Client: The target is the hydrogenase maturation factor HypA from Cyanobacteriota: MHETDMTKALIMTVRDWYDSQPEKLKIEKIHLMVGEFTCVEPVSLQFAFEVQTANTFLAGVELAIKNIPLIAYCHCCQKDYQPQIGQQYSCPTCRSPMEDIRSGRELKIDHIEYSLVS

My starting nanobody, numbered sequentially along its chain, is: QVQLVESGGGSVQAGGSLRLSCAASGSTAFVNIYGWFRQAPGKEREGVAALSRIGGTTYYANSVKGRFTVSLDNAKNTVYLQMNSLKPEDTALYYCAASQLLGGVEDFEDDMDYWGQGTQVTVSA

The two are predicted to dock like this:
Amino acid sequence: MHETDMTKALIMTVRDWYDSQPEKLKIEKIHLMVGEFTCVEPVSLQFAFEVQTANTFLAGVELAIKNIPLIAYCHCCQKDYQPQIGQQYSCPTCRSPMEDIRSGRELKIDHIEYSLVS
Amino acid sequence: QVQLVESGGGSVQAGGSLRLSCAASGSTAFVNIYGWFRQAPGKEREGVAALSRIGGTTYYANSVKGRFTVSLDNAKNTVYLQMNSLKPEDTALYYCAASQLLGGVEDFEDDMDYWGQGTQVTVSA
Repeated sequence: MHETDMTKALIMTVRDWYDSQPEKLKIEKIHLMVGEFTCVEPVSLQFAFEVQTANTFLAGVELAIKNIPLIAYCHCCQKDYQPQIGQQYSCPTCRSPMEDIRSGRELKIDHIEYSLVS
Repeated sequence: QVQLVESGGGSVQAGGSLRLSCAASGSTAFVNIYGWFRQAPGKEREGVAALSRIGGTTYYANSVKGRFTVSLDNAKNTVYLQMNSLKPEDTALYYCAASQLLGGVEDFEDDMDYWGQGTQVTVSA
């Protein structure tokens, strides 16, 4: 998935949320959670967002990105571990394959900061 | 905080039809993917169908393609699974699931954020 396609989904999701609100809003900041396992580069995502929103209701809105680490759980060892992204995904103790990802796949809106427009 | 409540399960004979419903409540504006899963006794849970809320894209498991249809009523925040030409092999506990993932339906099986309690579907020979 490319940052451009992710930005399109983000904008459409925010549009739907905005249209569902009972009152007119001015969106100030969008807080996004991005998991390490998505391999999304925050700078690239912020640039794509700025470009795609320049002439929209989101013009000038800040995109704040929280990076979430990749954490897996080994059922054999009953312990969390942090896989080496791009190299080693198996449990370092027992070599069981990575099957239970506890964090690192996030690509979702955490919350939206806004003010009411009268 | 999305809550999912399934209904519409029951018993039918082979060749019959059932329509499952899943009412979603809470912060549904951020939900991008709805999915249906099923789990037969002694088997792993499997993805059956999924729908992207914004793009309308659908996915179907090969075992149900052409027989099952997933749809969404956005006004009611309700997802449906129309199951036609039912077979005894379709007997399972059917779950509704939802995801806030900003991705496509192709990833739905691994990334569901919310789950319903399930509704039983039983198809007799």

Where does it sit?

Consultant: Against the target's helical residues from D5 to S20, the L107 to I112 strand, and the loop before that strand. The nanobody's CDR1 and CDR2 lie mainly on the helix, while CDR3 pairs backbones with target L107. All structures here, and every gain, loss or neutral effect, are computed estimates rather than measurements.

Client: What does I54P+L102F+D113L do?

Consultant: Predicted affinity falls sharply, with no reliable pose. Originally, binder I54 rests on target M12 and T13, L102 nestles among target A9, L10 and L107, and D113 forms a salt bridge with target K108. Any of these substitutions could be responsible.

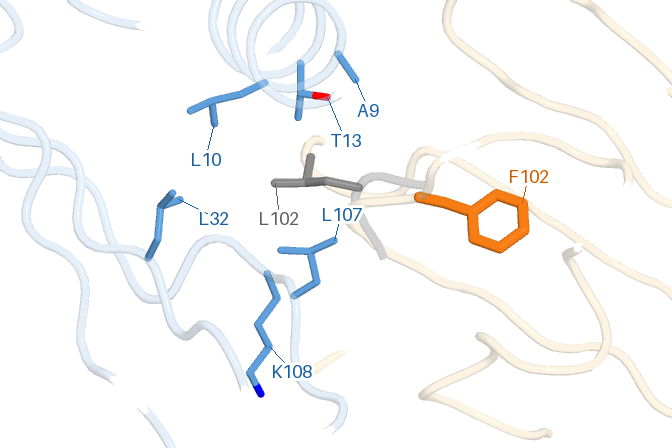
L102F near target A9, L10 and L107, with the old side chain gray, the new one orange and target residues blue. Dashes in these pictures mark polar contacts in a single prediction; only those that persist from model to model count as bonds in the text.

Client: And N32L+L102P?

Consultant: Predicted binding is far weaker, again without a dependable pose. Leucine cannot replace binder N32's hydrogen bond to target T13, and proline has no backbone NH, which may disrupt pairing with target L107.

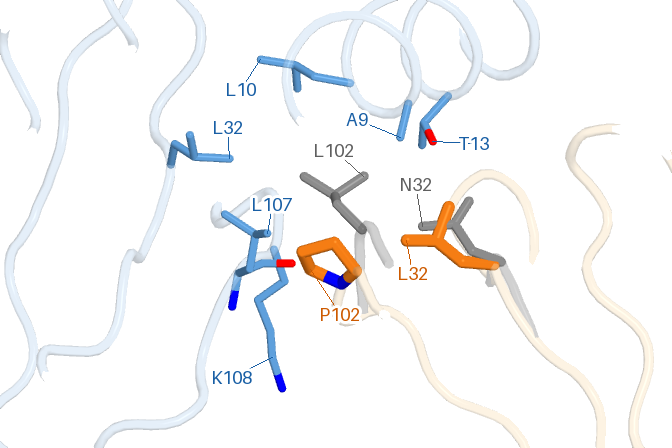
N32L+L102P overlaid on the earlier pose, near target T13 and L107.

Client: What about L101N+F108Y?

Consultant: Predicted affinity rises, making this the best design so far. Binder L101 simply leaned on target L107; asparagine keeps that contact, adds K108 and hydrogen-bonds to the target's R105 backbone. A polar group plausibly suits that exposed backbone. Neither aromatic at binder 108 touches the target steadily, though the substitutions' effects cannot be separated.

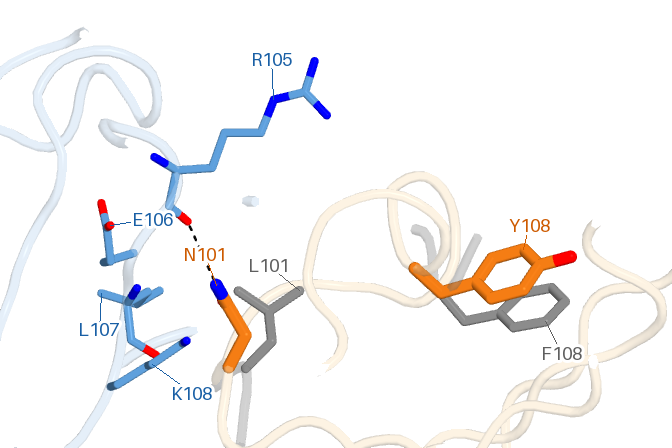
L101N+F108Y with target R105, L107 and K108.

Client: Building on that, A29T+G103L+D110R?

Consultant: Predicted binding is stronger, so all three carry forward. Binder 29 stays against target D16 and W17. Where glycine only grazed the target, L103 covers its M1, M6 and L107, probably burying hydrophobic surface. Binder 110 trades a salt bridge with target R105 for one with D100, despite the like-charged R102 nearby, and binder D111 takes over R105.

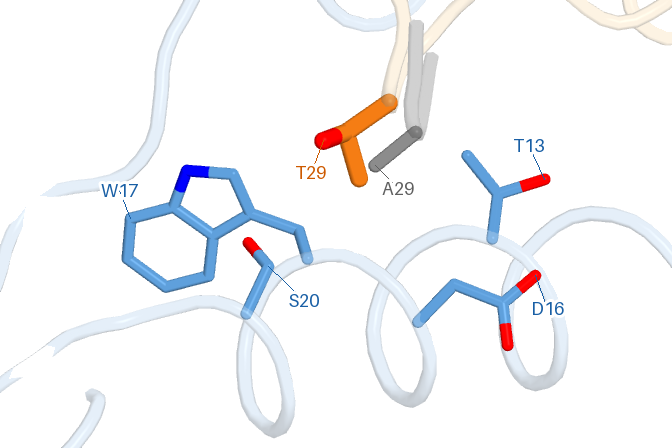
A29T beside target D16 and W17.

Client: How does I54L+V105G fare?

Consultant: Predicted affinity is about the same, and the best design so far stands. Either side chain at binder 54 covers target A9 and M12, while binder 105 goes from no steady contact to merely brushing target R105.

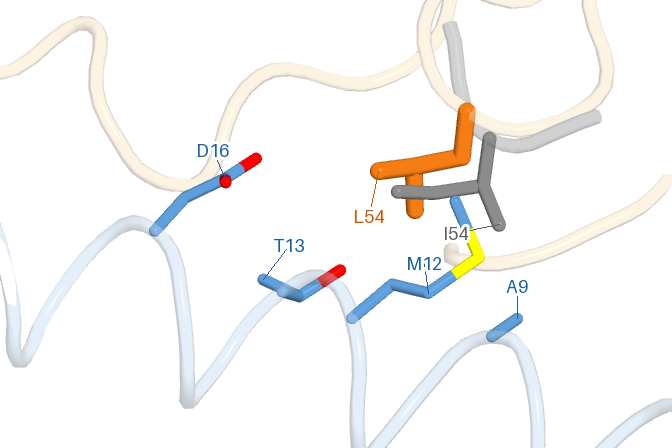
I54L beside target A9 and M12.

Client: And I54L+V105G+D107A?

Consultant: Predicted affinity rises, and this becomes the best design so far. Only D107A distinguishes it from the previous mutant, yet binder 107 has no steady target contact before or after. Its effect may be indirect, through the shape or charge of CDR3: binder E106 gains a salt bridge with target R105, and binder N32 hydrogen-bonds to target T13.

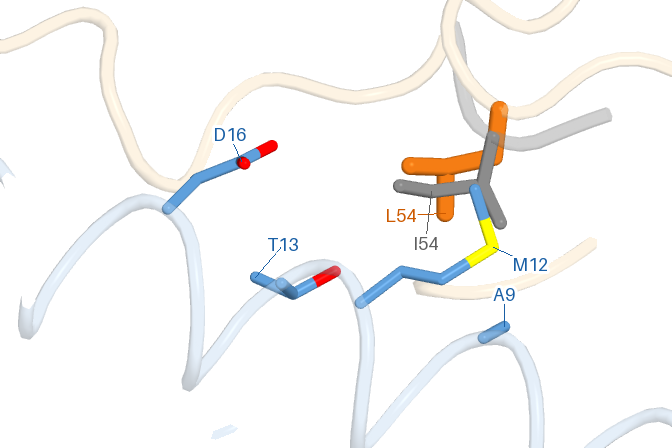
I54L with target A9, M12 and T13.

Client: From there, L102F+Y108R+R110T?

Consultant: Predicted binding is weaker. Binder F102 keeps the backbone pairing but loses target A9. Binder Y108, which by now hydrogen-bonds to the target's I101 backbone, becomes a positive charge beside target R105, and T110 gives up the bridge to target D100. Unfavorable charge changes may contribute.

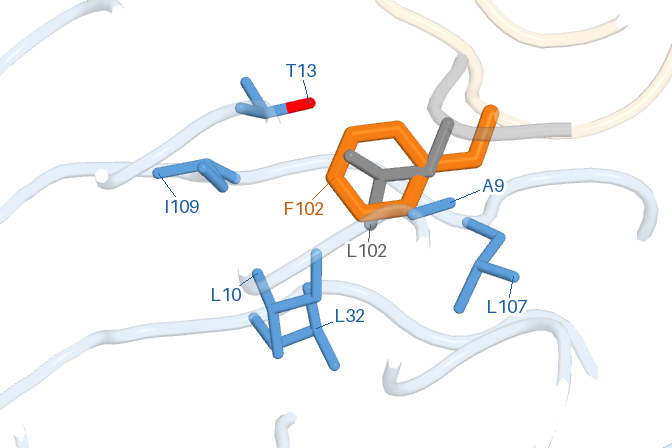
L102F among target A9, L10, L107 and I109.

Client: What happens with T57S+E106G?

Consultant: Predicted affinity falls. Binder 57 stays clear of the target either way, so the likelier cause is glycine removing binder E106's salt bridge to target R105.

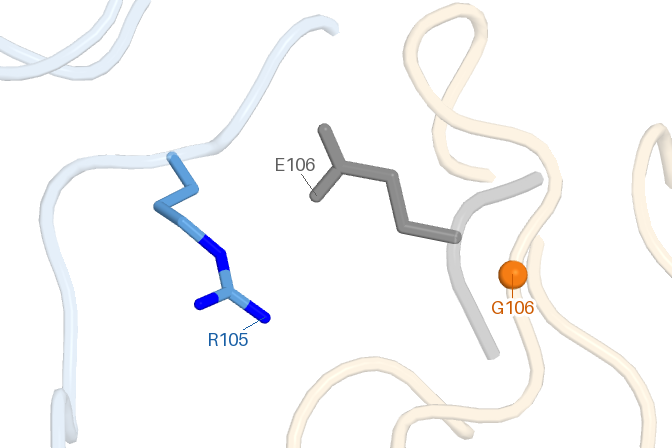
E106G beside target R105.

Client: And T57S+Q100F+G104F?

Consultant: Predicted binding is essentially unchanged, so nothing carries forward. Binder F100, like the glutamine, only skims target L107 and K108, and positions 57 and 104 make no steady contact. The added rings seem to find little to hold.

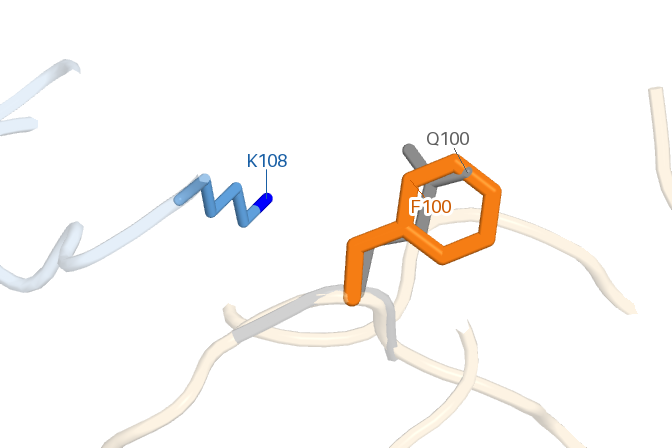
Q100F beside target K108.

Client: How about N32D+L54S+Y108L?

Consultant: Predicted affinity drops steeply. Binder D32 loses the hydrogen bond to target T13, and L108 loses the one to the target's I101 backbone. Binder S54 still meets target A9 and M12, but a small polar side chain probably covers them poorly.

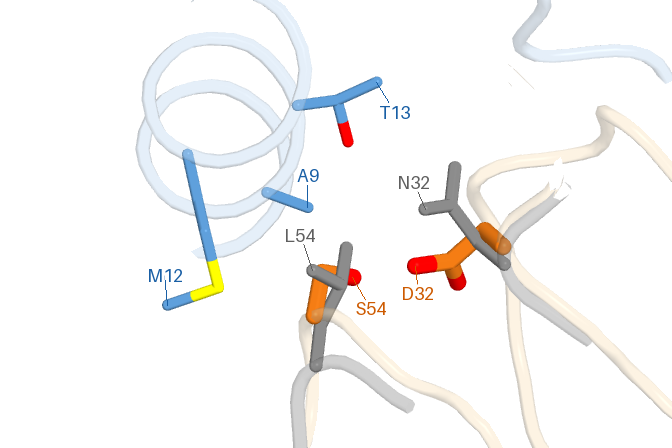
N32D+L54S near target A9, M12 and T13.

Client: L102K+Y108F+D113G?

Consultant: Predicted binding is much weaker, and no trustworthy pose emerges. Lysine would put a charge in binder L102's hydrophobic niche by target L10, L107 and I109. The mutant also removes binder Y108's hydroxyl and the acid that pairs with target K108, so the blame may be shared.

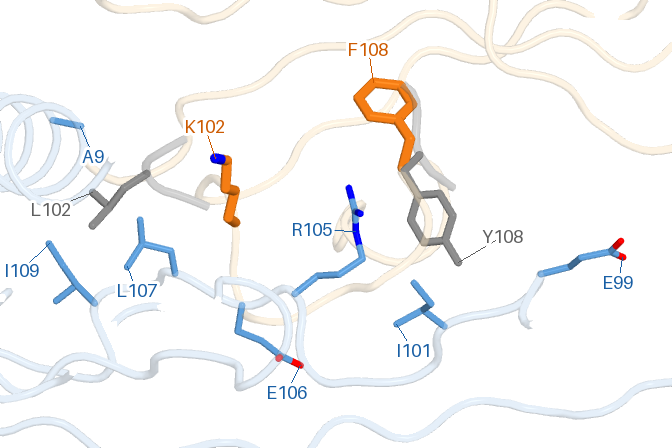
L102K+Y108F overlaid on the earlier pose, near target I101, R105, L107 and I109.

Client: What of L103P+Y108W+R110Y?

Consultant: There is a large fall in predicted affinity. Binder L103 spans target D5, M6, A9 and L107, whereas proline hardly reaches A9. Binder W108 lets go of the target's loop, and Y110 rests on target R105 instead of bridging to D100.

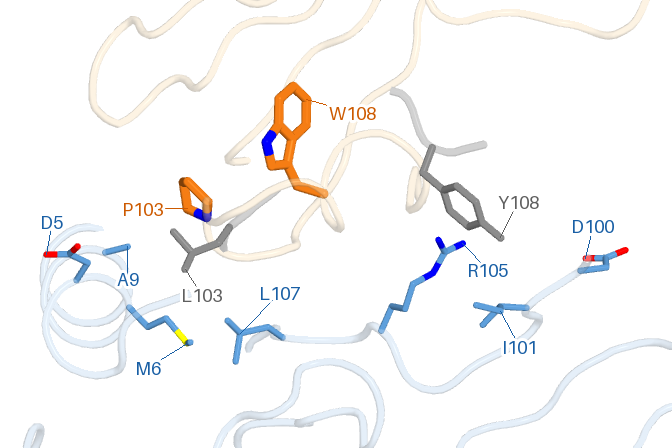
L103P+Y108W near target M6, A9, I101 and R105.

Client: And Q100F+E106G?

Consultant: Predicted binding weakens. Binder F100 now lies against target K108, but G106 again forfeits the bridge to target R105. Both mutants containing E106G do worse, which suggests that this acid matters.

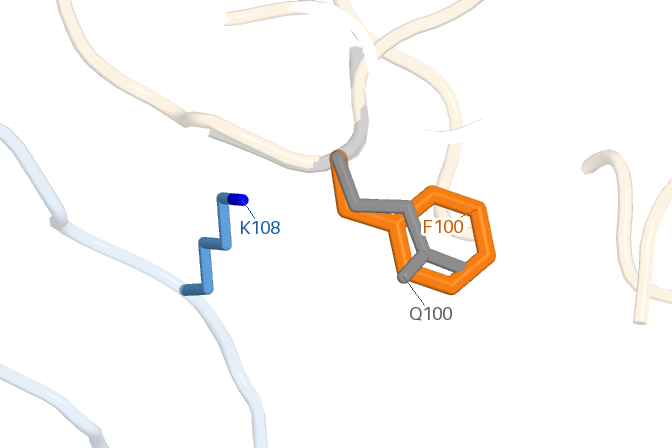
Q100F next to target K108.

Client: What does T29F+F30I+L103G give?

Consultant: Predicted affinity falls a long way. Binder F29 makes firmer contact with target W17 and S20, but I30 abandons the patch of target T13, W17, I109 and I112 that phenylalanine covered. Binder G103 also leaves the helix. The lost hydrophobic packing probably outweighs the gain.

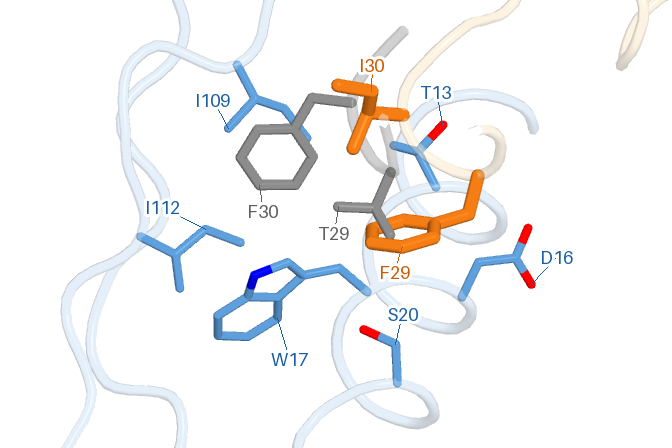
T29F+F30I near target W17, S20, I109 and I112.

Client: And Q100F+G104F?

Consultant: Predicted binding is weaker. Binder F100 meets target K108 and F104 finds no steady partner, while binder N32 and L102 lose target T13. Those losses also occur in the neutral mutant that includes T57S, so the contacts do not explain the difference.

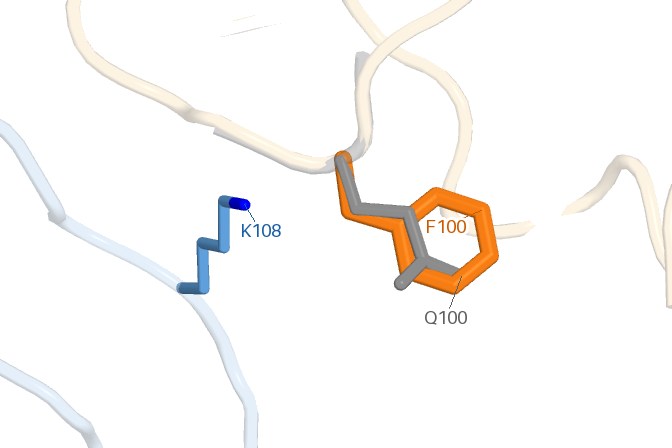
Q100F alongside target K108.

Client: How does N32H+L102E+R110W do?

Consultant: Predicted affinity plunges, and the pose becomes uncertain. Glutamate at binder 102 would bury a charge among hydrophobic residues, as lysine would. Histidine may also disturb the hydrogen bond to target T13, and tryptophan cannot form the salt bridge with target D100.

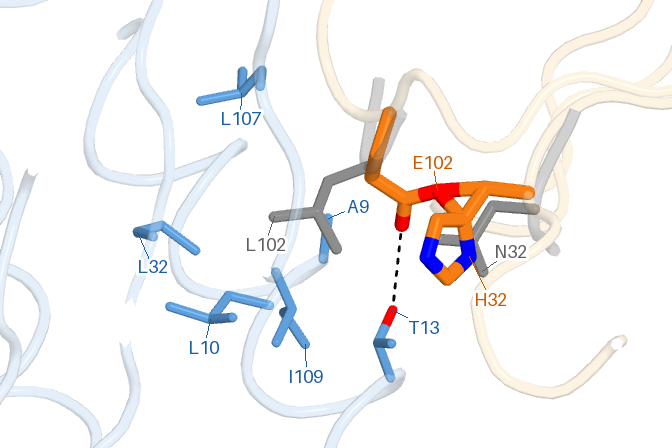
N32H+L102E overlaid on the earlier pose, near target L10, T13, L107 and I109.

Client: What about N101S+L103G+Y108L?

Consultant: Predicted binding is far weaker. The shorter binder S101 loses asparagine's hydrogen bond, which in the best design so far goes to the target's L107 backbone. Binder G103 uncovers target M6 and A9, and L108 releases target I101. Binder E106 and R110 lose their salt bridges too, suggesting a wider loosening of CDR3.

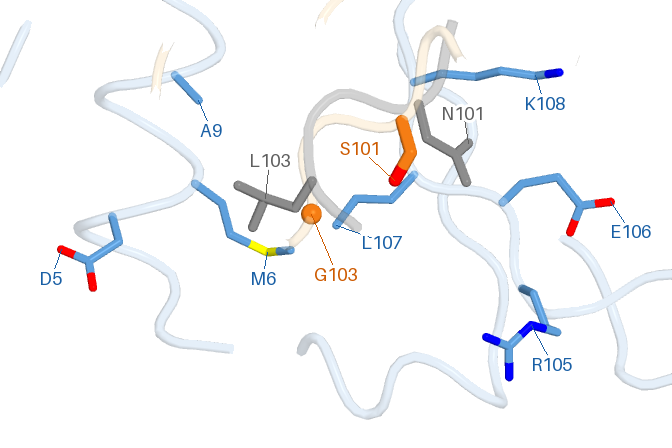
N101S+L103G near target M6, A9, L107 and K108.

Client: And F30M+L103D+D111G?

Consultant: Predicted affinity falls. Binder M30 keeps most of phenylalanine's contacts but misses target I112. Binder D103 retains only target L107, perhaps because an acid suits neither hydrophobic M6 nor acidic D5 on the target. Binder G111 gives up a salt bridge to target R105.

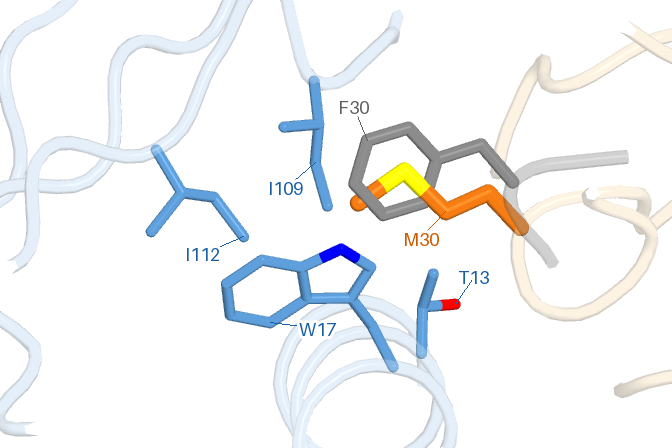
F30M near target W17, I109 and I112.

Client: Which design comes out best overall?

Consultant: The one carrying A29T+I54L+L101N+G103L+V105G+D107A+F108Y+D110R. Its predicted binding is far stronger than the starting nanobody's, and its interface is modelled with confidence.

Its sequence is: QVQLVESGGGSVQAGGSLRLSCAASGSTTFVNIYGWFRQAPGKEREGVAALSRLGGTTYYANSVKGRFTVSLDNAKNTVYLQMNSLKPEDTALYYCAASQNLLGGEAYERDMDYWGQGTQVTVSA

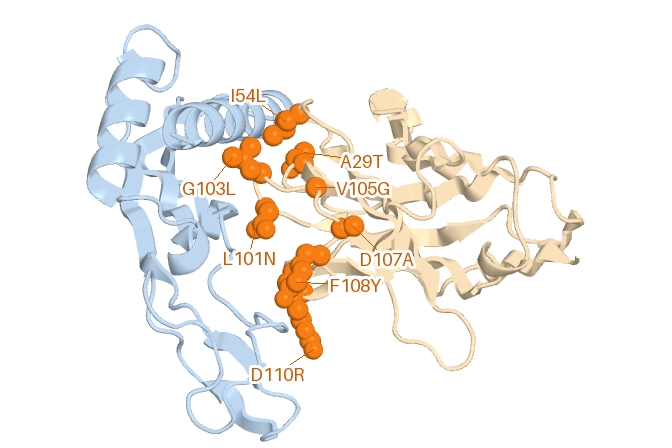
The final complex, with the target pale blue, the binder pale orange and side chains that differ from the start as orange spheres.

Client: So what does this target want from a binder?

Consultant: The predictions favor hydrophobic side chains across the helix and strand. Binder L102 sits between the two and pairs backbones with target L107, L103 covers target M6 and A9, F30 lies on target W17, I109 and I112, and leucine or isoleucine at 54 covers target A9 and M12.

Around these, they favor hydrogen bonds from binder N32 to target T13, and from binder N101 and Y108 to the target's backbone. Charges pair up as well: binder E106 and D111 with target R105, binder D113 with target K108, binder R53 with target D16, and binder R110 with target D100. Alanine is preferred to aspartate at binder 107, apparently indirectly.

They disfavor charge or proline at binder 102 and 103, glycine at 103 or 106, and losing the aromatic ring at 30, while extra rings at 100 and 104 bring no predicted gain. Since the substitutions come in groups, most of these single-position preferences remain inferences.